A nanobody against a Corallococcus cupin

The starting design is a 122-residue nanobody (VHH), modelled against a cupin type-2 domain-containing protein from Corallococcus. Every structure and outcome here is computed, and none rests on a binding measurement.

Target sequence: MARAIIKKASEADERRPFVSHGEASILNLGALSIGRGYFEPGWQWSKHVKPIAGTETCEVVHTLSVLSGRMHIQMKDGQEVDLEPGDVAFIPSGHDAWVVGNEPCRVVDFTGAEDYAVARAGKEEPEQPSLQ

Starting nanobody: QVQLVESGGGLVQPGGSLRLSCAASGFTLSDYTMGWYRQAPGKQRELVARFIDDDDTEYADSVKGRFTISGDNAKNTVYLQMNSLKPEDTAVYYCNAVNKDRRRSILLYFYWGQGTQVTVSS

Predicted complex (target, then binder):
Amino acid sequence: MARAIIKKASEADERRPFVSHGEASILNLGALSIGRGYFEPGWQWSKHVKPIAGTETCEVVHTLSVLSGRMHIQMKDGQEVDLEPGDVAFIPSGHDAWVVGNEPCRVVDFTGAEDYAVARAGKEEPEQPSLQ
Amino acid sequence: QVQLVESGGGLVQPGGSLRLSCAASGFTLSDYTMGWYRQAPGKQRELVARFIDDDDTEYADSVKGRFTISGDNAKNTVYLQMNSLKPEDTAVYYCNAVNKDRRRSILLYFYWGQGTQVTVSS
Repeated sequence: MARAIIKKASEADERRPFVSHGEASILNLGALSIGRGYFEPGWQWSKHVKPIAGTETCEVVHTLSVLSGRMHIQMKDGQEVDLEPGDVAFIPSGHDAWVVGNEPCRVVDFTGAEDYAVARAGKEEPEQPSLQ
Repeated sequence: QVQLVESGGGLVQPGGSLRLSCAASGFTLSDYTMGWYRQAPGKQRELVARFIDDDDTEYADSVKGRFTISGDNAKNTVYLQMNSLKPEDTAVYYCNAVNKDRRRSILLYFYWGQGTQVTVSS
């Protein structure tokens, strides 16, 4: 029988700092993992993550919830989006992003959970269901 | 579990040499772009050298001709040979791994080691 798993952000299993101005972290919750993003004022993907990623824009698709702070998303197709606390967003590949204002922005990233949900919704033969 | 463990840092006089090593575990070296970054106090981390394979390397302008990055797939290890060291090379040096398939997993996209201090001082 699966047990309840409770973790604080300070109990992240992995931490992945940007070149500065924040970090992503991973919380493992048994069947899935959840990402958390912490972005300081002045953070911008093209300044602080692009040197690591090596691509012109962020190519990763995000499904995320904003816990605090504000962030602007600039899609390469010209769409501009402002995120604020309480928003749940799907952000396609091909974007830049930056923190707006003087408060840090904190998000929960569900991209790993997205893969879990897709597998259950579309599977013809499940992965082995037994737990032991 | 993915781990990157740096070694080889230390104190050296200007003009000296050091060789840094990054032992990787939990993944196959050739599936990742490996790199060395450095961070001096009060500055952000900056790229020093990137190793994609034997024929595809990249260097910061400030280290070209002095530093050489190389990989050993059999040992799952990446090296940074640092020659003609200068005081401005003083920093914590970090090994970095970036998944070559960057589309599949944001959460496992890149990894850092813990860092090794290099101090160049007379």

Numbering is sequential along each chain and follows no antibody scheme. The nanobody meets the target with its CDR3 loop and a face of its framework. In CDR3, I106 rests against target D109 and T111, and L107 against target I26 and G35. Binder F110, Y111 and W112 gather around target R16, while binder V98 and Y109 reach the helical residues I52 and A53. Framework Q44 and R45 hold the target loop at V19 and S20, and binder Y37 and R50 hydrogen-bond to the backbone of target P51. All mutations are in the nanobody, and each mutant is made from the running best and compared with it.

1. V98→T, I106→V and L108→Y together are computed to be unfavorable. Binder V98 lay against target I52, I106 against target D109 and T111, and L108 only grazed target R16. The mutant has no reliable placement on the target. A hydroxyl beside I52 or a shorter side chain at 106 could weaken nonpolar contact, but the effects cannot be separated.

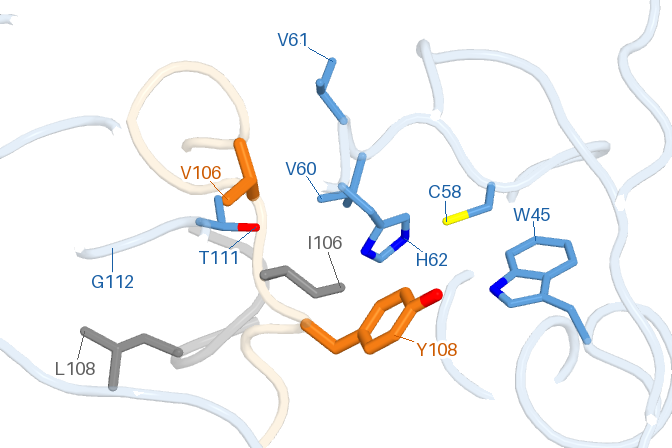
I106→V and L108→Y laid onto the earlier pose near target V60, H62 and T111, with old side chains gray, new ones orange and target residues blue. The close-ups each come from a single predicted structure, whose polar contacts are dashed; the discussion ignores those that don't recur across predictions.

2. For R102→Y, I106→W and L107→V, the computed result is unfavorable. Binder R102 made only slight contact with target A53, T55 and V60, whereas I106 and L107 sat against the target's strands. No dependable pose emerges. Valine may be too short to reach target I26 and G35 as leucine did, though any of the mutations could be responsible. The starting design remains the running best.

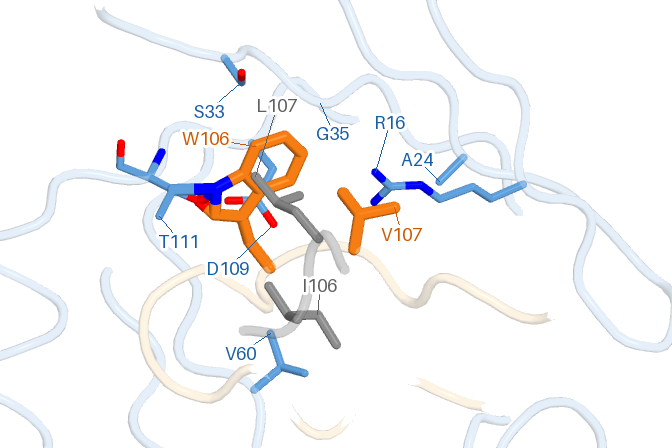
I106→W and L107→V, with target R16, G35, D109 and T111.

3. L107→F is computed to be favorable. Phenylalanine keeps leucine's backbone hydrogen bond to target R16 and its contacts with target I26 and G35, and it also reaches target D109. Binder W112 loses its packing against target P17. The broad ring probably covers this strand surface more fully, helped by the room that glycine leaves at G35. F107 is carried forward.

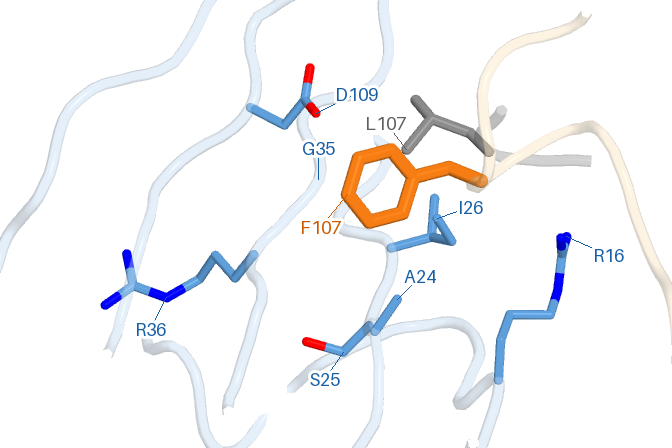
L107→F, with target R16, I26, G35 and D109.

4. The combination R103→K, L108→F and Y111→D is also computed to be favorable, and it becomes the running best. The pose shifts. Binder R103 brushed target E59, and K103 has no lasting contact. F108 settles against target I52 and A53, a nonpolar patch suited to a ring, where leucine only skimmed R16. D111 lies against target R15, whereas tyrosine lay against R16.

In the new pose, binder Y109 lies along target R16 and gains hydrogen bonds with it, involving the backbone of each residue. F107 gives up its backbone bond to R16, binder Y37 loses its bond to target P51, and binder R102 leaves target E59. This mutant alone cannot show which mutation drives the gain.

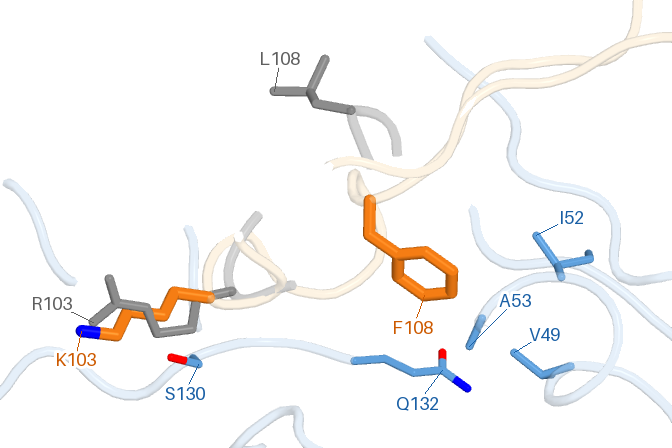
L108→F and R103→K, with the old binder laid onto the new pose, and target V49, I52 and A53.

5. D111→S is computed to be unfavorable. Serine hydrogen-bonds to target E14 in place of aspartate's contact with R15, and the pose moves again. Some earlier contacts return, including binder Y37 with target P51 and binder F107 with target D109. However, F108 leaves target A53, and Y109 loses its hydrogen bonds with target R16. A negative charge near R15 seems to help hold the arrangement reached in mutant 4, so D111 stays.

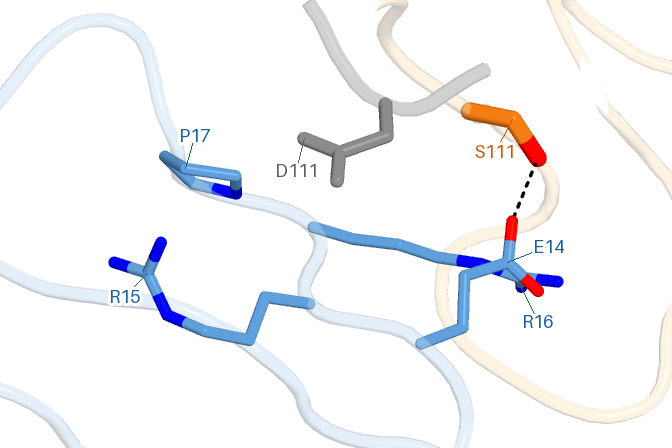
D111→S, with target E14, R15, R16 and P17.

6. Pairing S105→H with Y109→E is computed to be strongly unfavorable. Binder S105 only grazed target V60 and T111. Y109 was far more involved, lying against target R16 and I52 and hydrogen-bonding with R16 and P17. The mutant cannot be placed with confidence. Glutamate might seem a good partner for arginine, but it cannot supply a ring's nonpolar surface against I52. That is a plausible cause, though H105 may contribute.

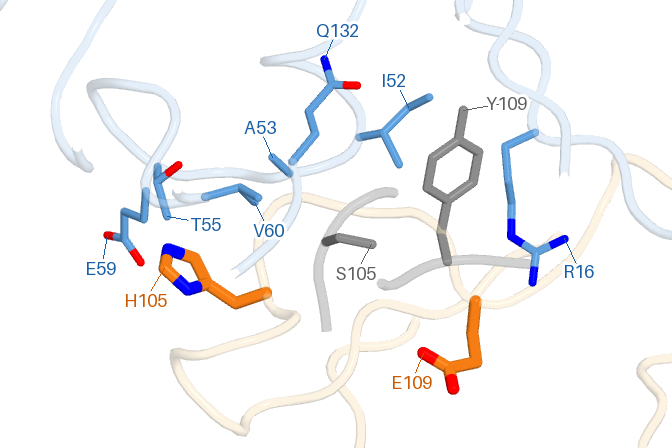
Y109→E and S105→H laid onto the earlier pose, with target R16, I52 and V60.

7. With R50→H and Y109→M, the computed effect is very unfavorable. Binder R50, in CDR2, hydrogen-bonded to the backbone of target P51, which the shorter histidine may not reach. Methionine keeps nonpolar character at 109 but lacks the flat ring and hydroxyl that tyrosine offered around target R16 and P17. Either loss could explain why no trustworthy pose is found.

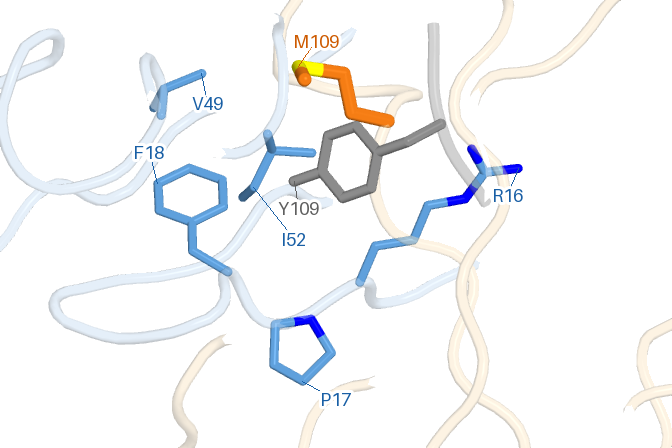
Y109→M, with target R16, P17, F18 and I52.

8. I106→M with Y109→V is computed to be markedly unfavorable, and the binding mode becomes uncertain. In the running best, I106 makes only light contact with target R16 and G35, so more of the known interface is at stake at 109. Valine is probably too small to span target R16 and I52, and its side chain cannot hydrogen-bond. The part played by methionine is unresolved.

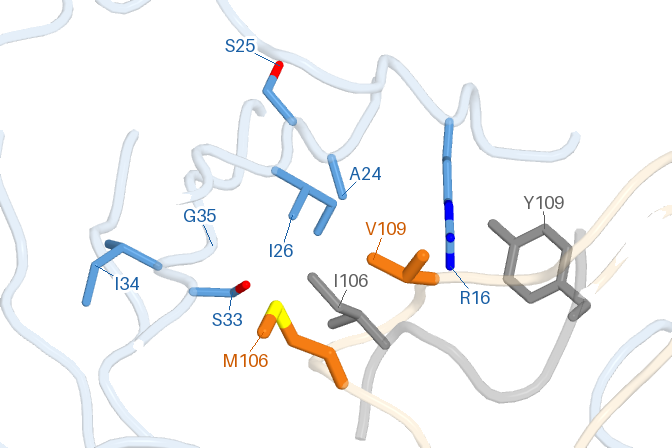
I106→M and Y109→V, with target R16, I26, I34 and G35.

9. The mutations F107→S and F108→Q are computed to be highly unfavorable. The ring at 107 lay against target I26, and the ring at 108 against target I52 and A53. With polar side chains at both positions, the model finds no convincing pose. The likely cost is lost hydrophobic contact, although each position's share is unknown.

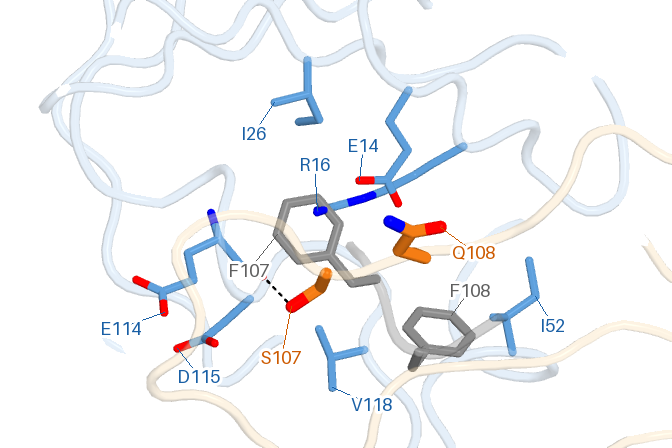
F107→S and F108→Q, with target R16, I26 and I52.

10. On its own, I106→T is computed to be strongly unfavorable. Isoleucine only brushed target R16 and G35, yet the threonine mutant has no reliable pose. The contacts do not explain so large an effect. Threonine keeps the branched shape but is smaller and more polar, so nonpolar bulk here may support the loop's conformation.

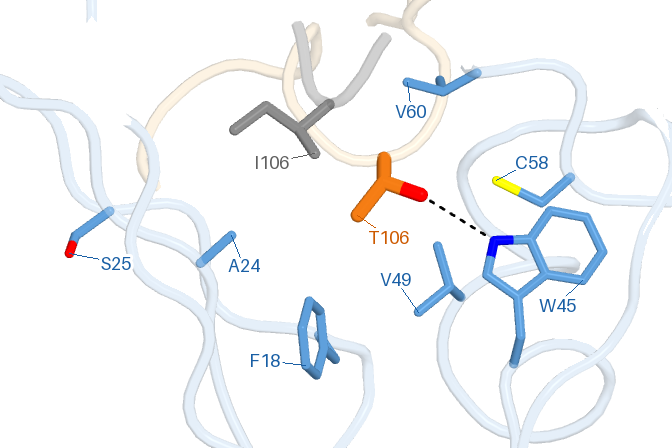
I106→T, with target F18, A24, W45 and V60.

11. A very unfavorable result is computed for R50→H with S105→G. Binder R50 bonded to the backbone of target P51, and S105 lay at the edge of target V60 and T111. The mutant's placement is uncertain. Histidine may miss that bond, and glycine may make CDR3 more flexible. R50→H also appears in mutant 7, but in neither case is it tested alone.

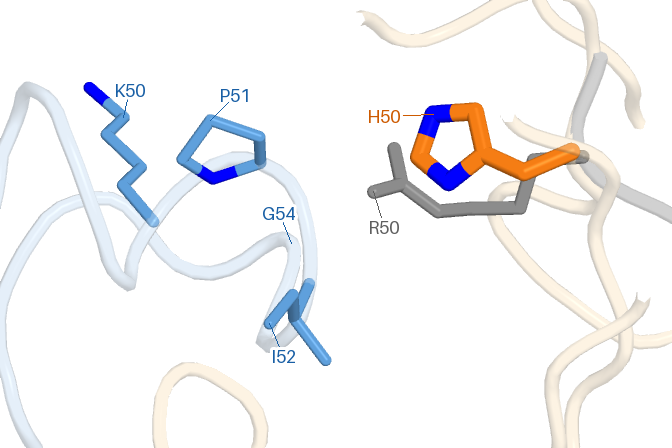
R50→H laid onto the earlier pose, with target K50, P51, I52 and G54.

12. R104→F, F108→H and Y109→Q are together computed to be sharply unfavorable. Binder R104 had no persistent contact, while F108 and Y109 both lay against target I52. No credible pose remains. Histidine and glutamine can form hydrogen bonds, but they probably make poorer neighbors for isoleucine than the larger, less polar rings. An effect of F104 on the loop cannot be excluded.

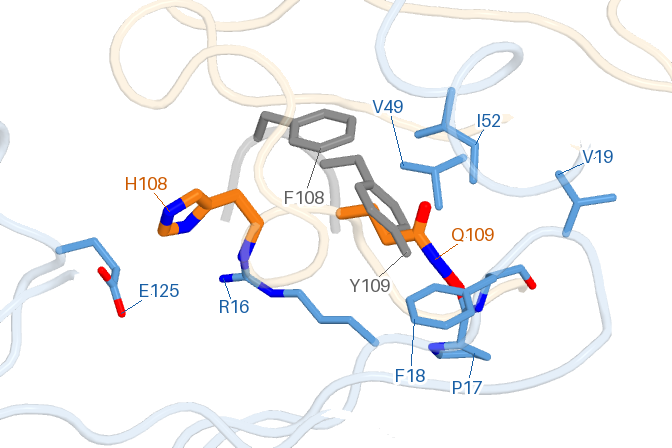
Y109→Q and F108→H, with target R16, P17 and I52.

13. Combining S105→T and I106→T is computed to be strongly unfavorable. Both original residues touched the target lightly, S105 at V60 and T111, and I106 at R16 and G35. The mutant again lacks a dependable pose. Since I106→T has a large effect alone, this result says little about T105, except that it does not compensate.

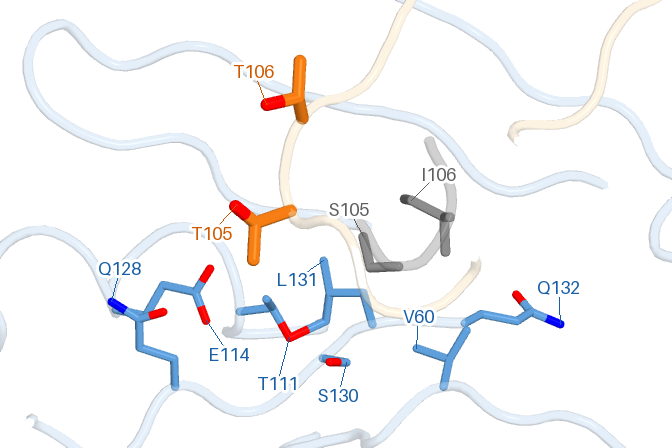
I106→T and S105→T laid onto the earlier pose, with target V60, T111 and E114.

14. The single mutation F107→I is computed to be highly unfavorable. Phenylalanine lay against target I26, and the isoleucine mutant cannot be positioned reliably. Hydrophobicity alone appears insufficient. Leucine supported a pose in the starting design, so the trouble may be branching next to the backbone, a feature isoleucine shares with the valine of mutant 2.

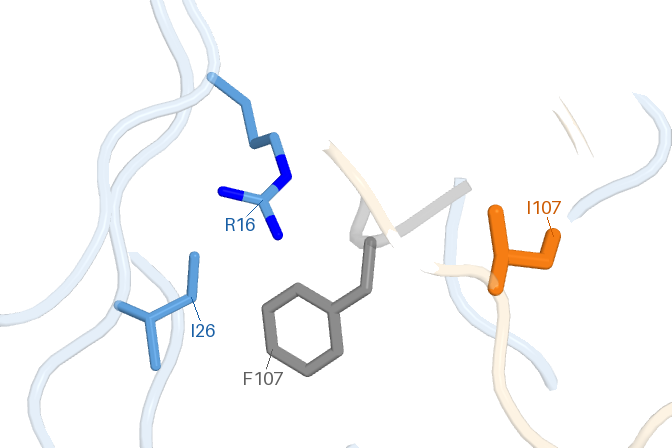
F107→I laid onto the earlier pose, with target R16 and I26.

15. For D111→Y, which restores the starting residue, the computed outcome is very unfavorable. Tyrosine returns to target R16, the contact with R15 is lost, and the pose shifts. As with serine, binder Y37 regains target P51 and F107 regains target D109, while F108 leaves target A53 and Y109 loses its hydrogen bonds with R16. Both replacements point to aspartate as a real contributor to mutant 4. Tyrosine may fare worse than serine because it also competes with Y109 for R16.

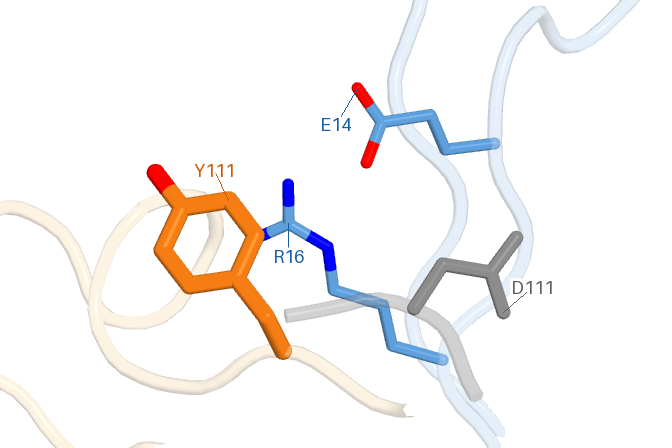
D111→Y, with the old binder laid onto the new pose, and target E14 and R16.

16. R50→T with Y109→L is computed to be markedly unfavorable and yields no well-defined pose. Threonine is probably too short for arginine's bond to the backbone of target P51. Leucine could still meet target I52, but it lacks tyrosine's reach and hydroxyl near R16 and P17. The two losses cannot be weighed separately.

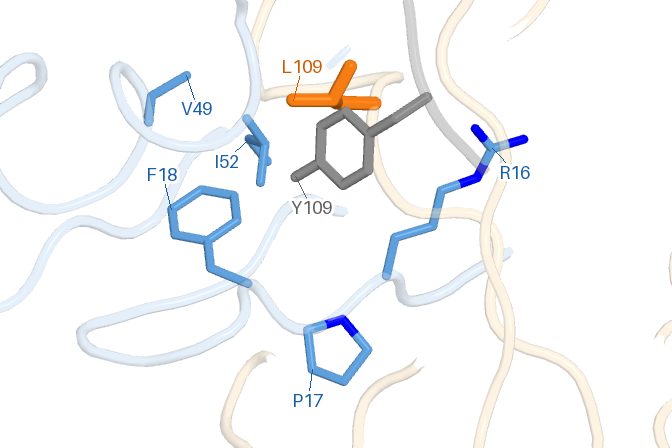
Y109→L, with target R16, P17 and I52.

17. S105→Y and I106→W together are computed to be favorable, and both are kept. Where serine grazed target V60 and T111, Y105 lies against target G112 and hydrogen-bonds to D115. Where isoleucine brushed target R16 and G35, W106 lies against I34, G35 and T111. Binder D111 also gains a salt bridge with target R15. Large rings appear to fill space that the smaller residues left open, though neither earns the credit alone. W106 was also present in mutant 2, so its value may depend on its neighbors.

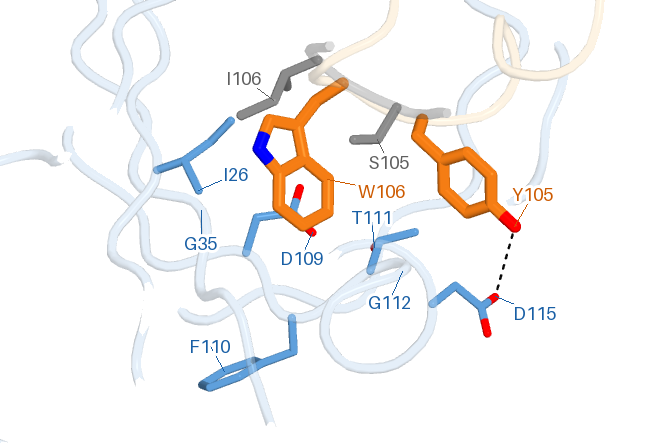
I106→W and S105→Y, with target G35, T111, G112 and D115.

Mutant 17 is the best design overall and is computed to be far more favorable than the start, with moderate confidence in its predicted interface. It carries R103→K, S105→Y, I106→W, L107→F, L108→F and Y111→D. In this final model, F107 rests against target Y116, and F108 against target A53 and V60.

Final nanobody: QVQLVESGGGLVQPGGSLRLSCAASGFTLSDYTMGWYRQAPGKQRELVARFIDDDDTEYADSVKGRFTISGDNAKNTVYLQMNSLKPEDTAVYYCNAVNKDRKRYWFFYFDWGQGTQVTVSS

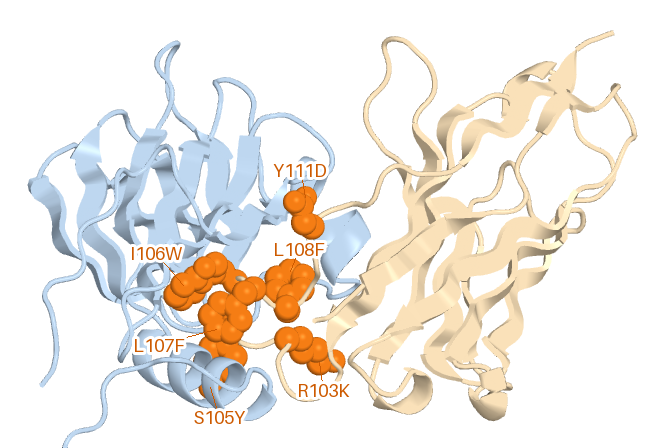
The whole final complex, with the target pale blue, the binder pale orange and the side chains that differ from the start as orange spheres.

Against this target, the predictions favor an aromatic run in CDR3 followed closely by an acidic residue. They place tyrosine at binder position 105 to reach target G112 and D115, tryptophan at 106 over target I34, G35 and T111, and phenylalanine at 107 and 108 for the nearby nonpolar surfaces. Tyrosine at 109 joins target R16, P17 and I52, and aspartate at 111 pairs with target R15. Single mutations support F107 and D111 directly, while the evidence for the other rings comes from combinations.

Around this loop, the favored design keeps binder R50 bonded to the backbone of target P51 and I52, binder Y37, V98 and W112 against I52, and binder Q44 and R45 on the target loop at V19. The predictions argue against threonine at 106, isoleucine at 107, and serine or tyrosine at 111. Less directly, they discourage polar residues at 107 and 108, a nonaromatic residue at 109, and a shorter side chain at 50.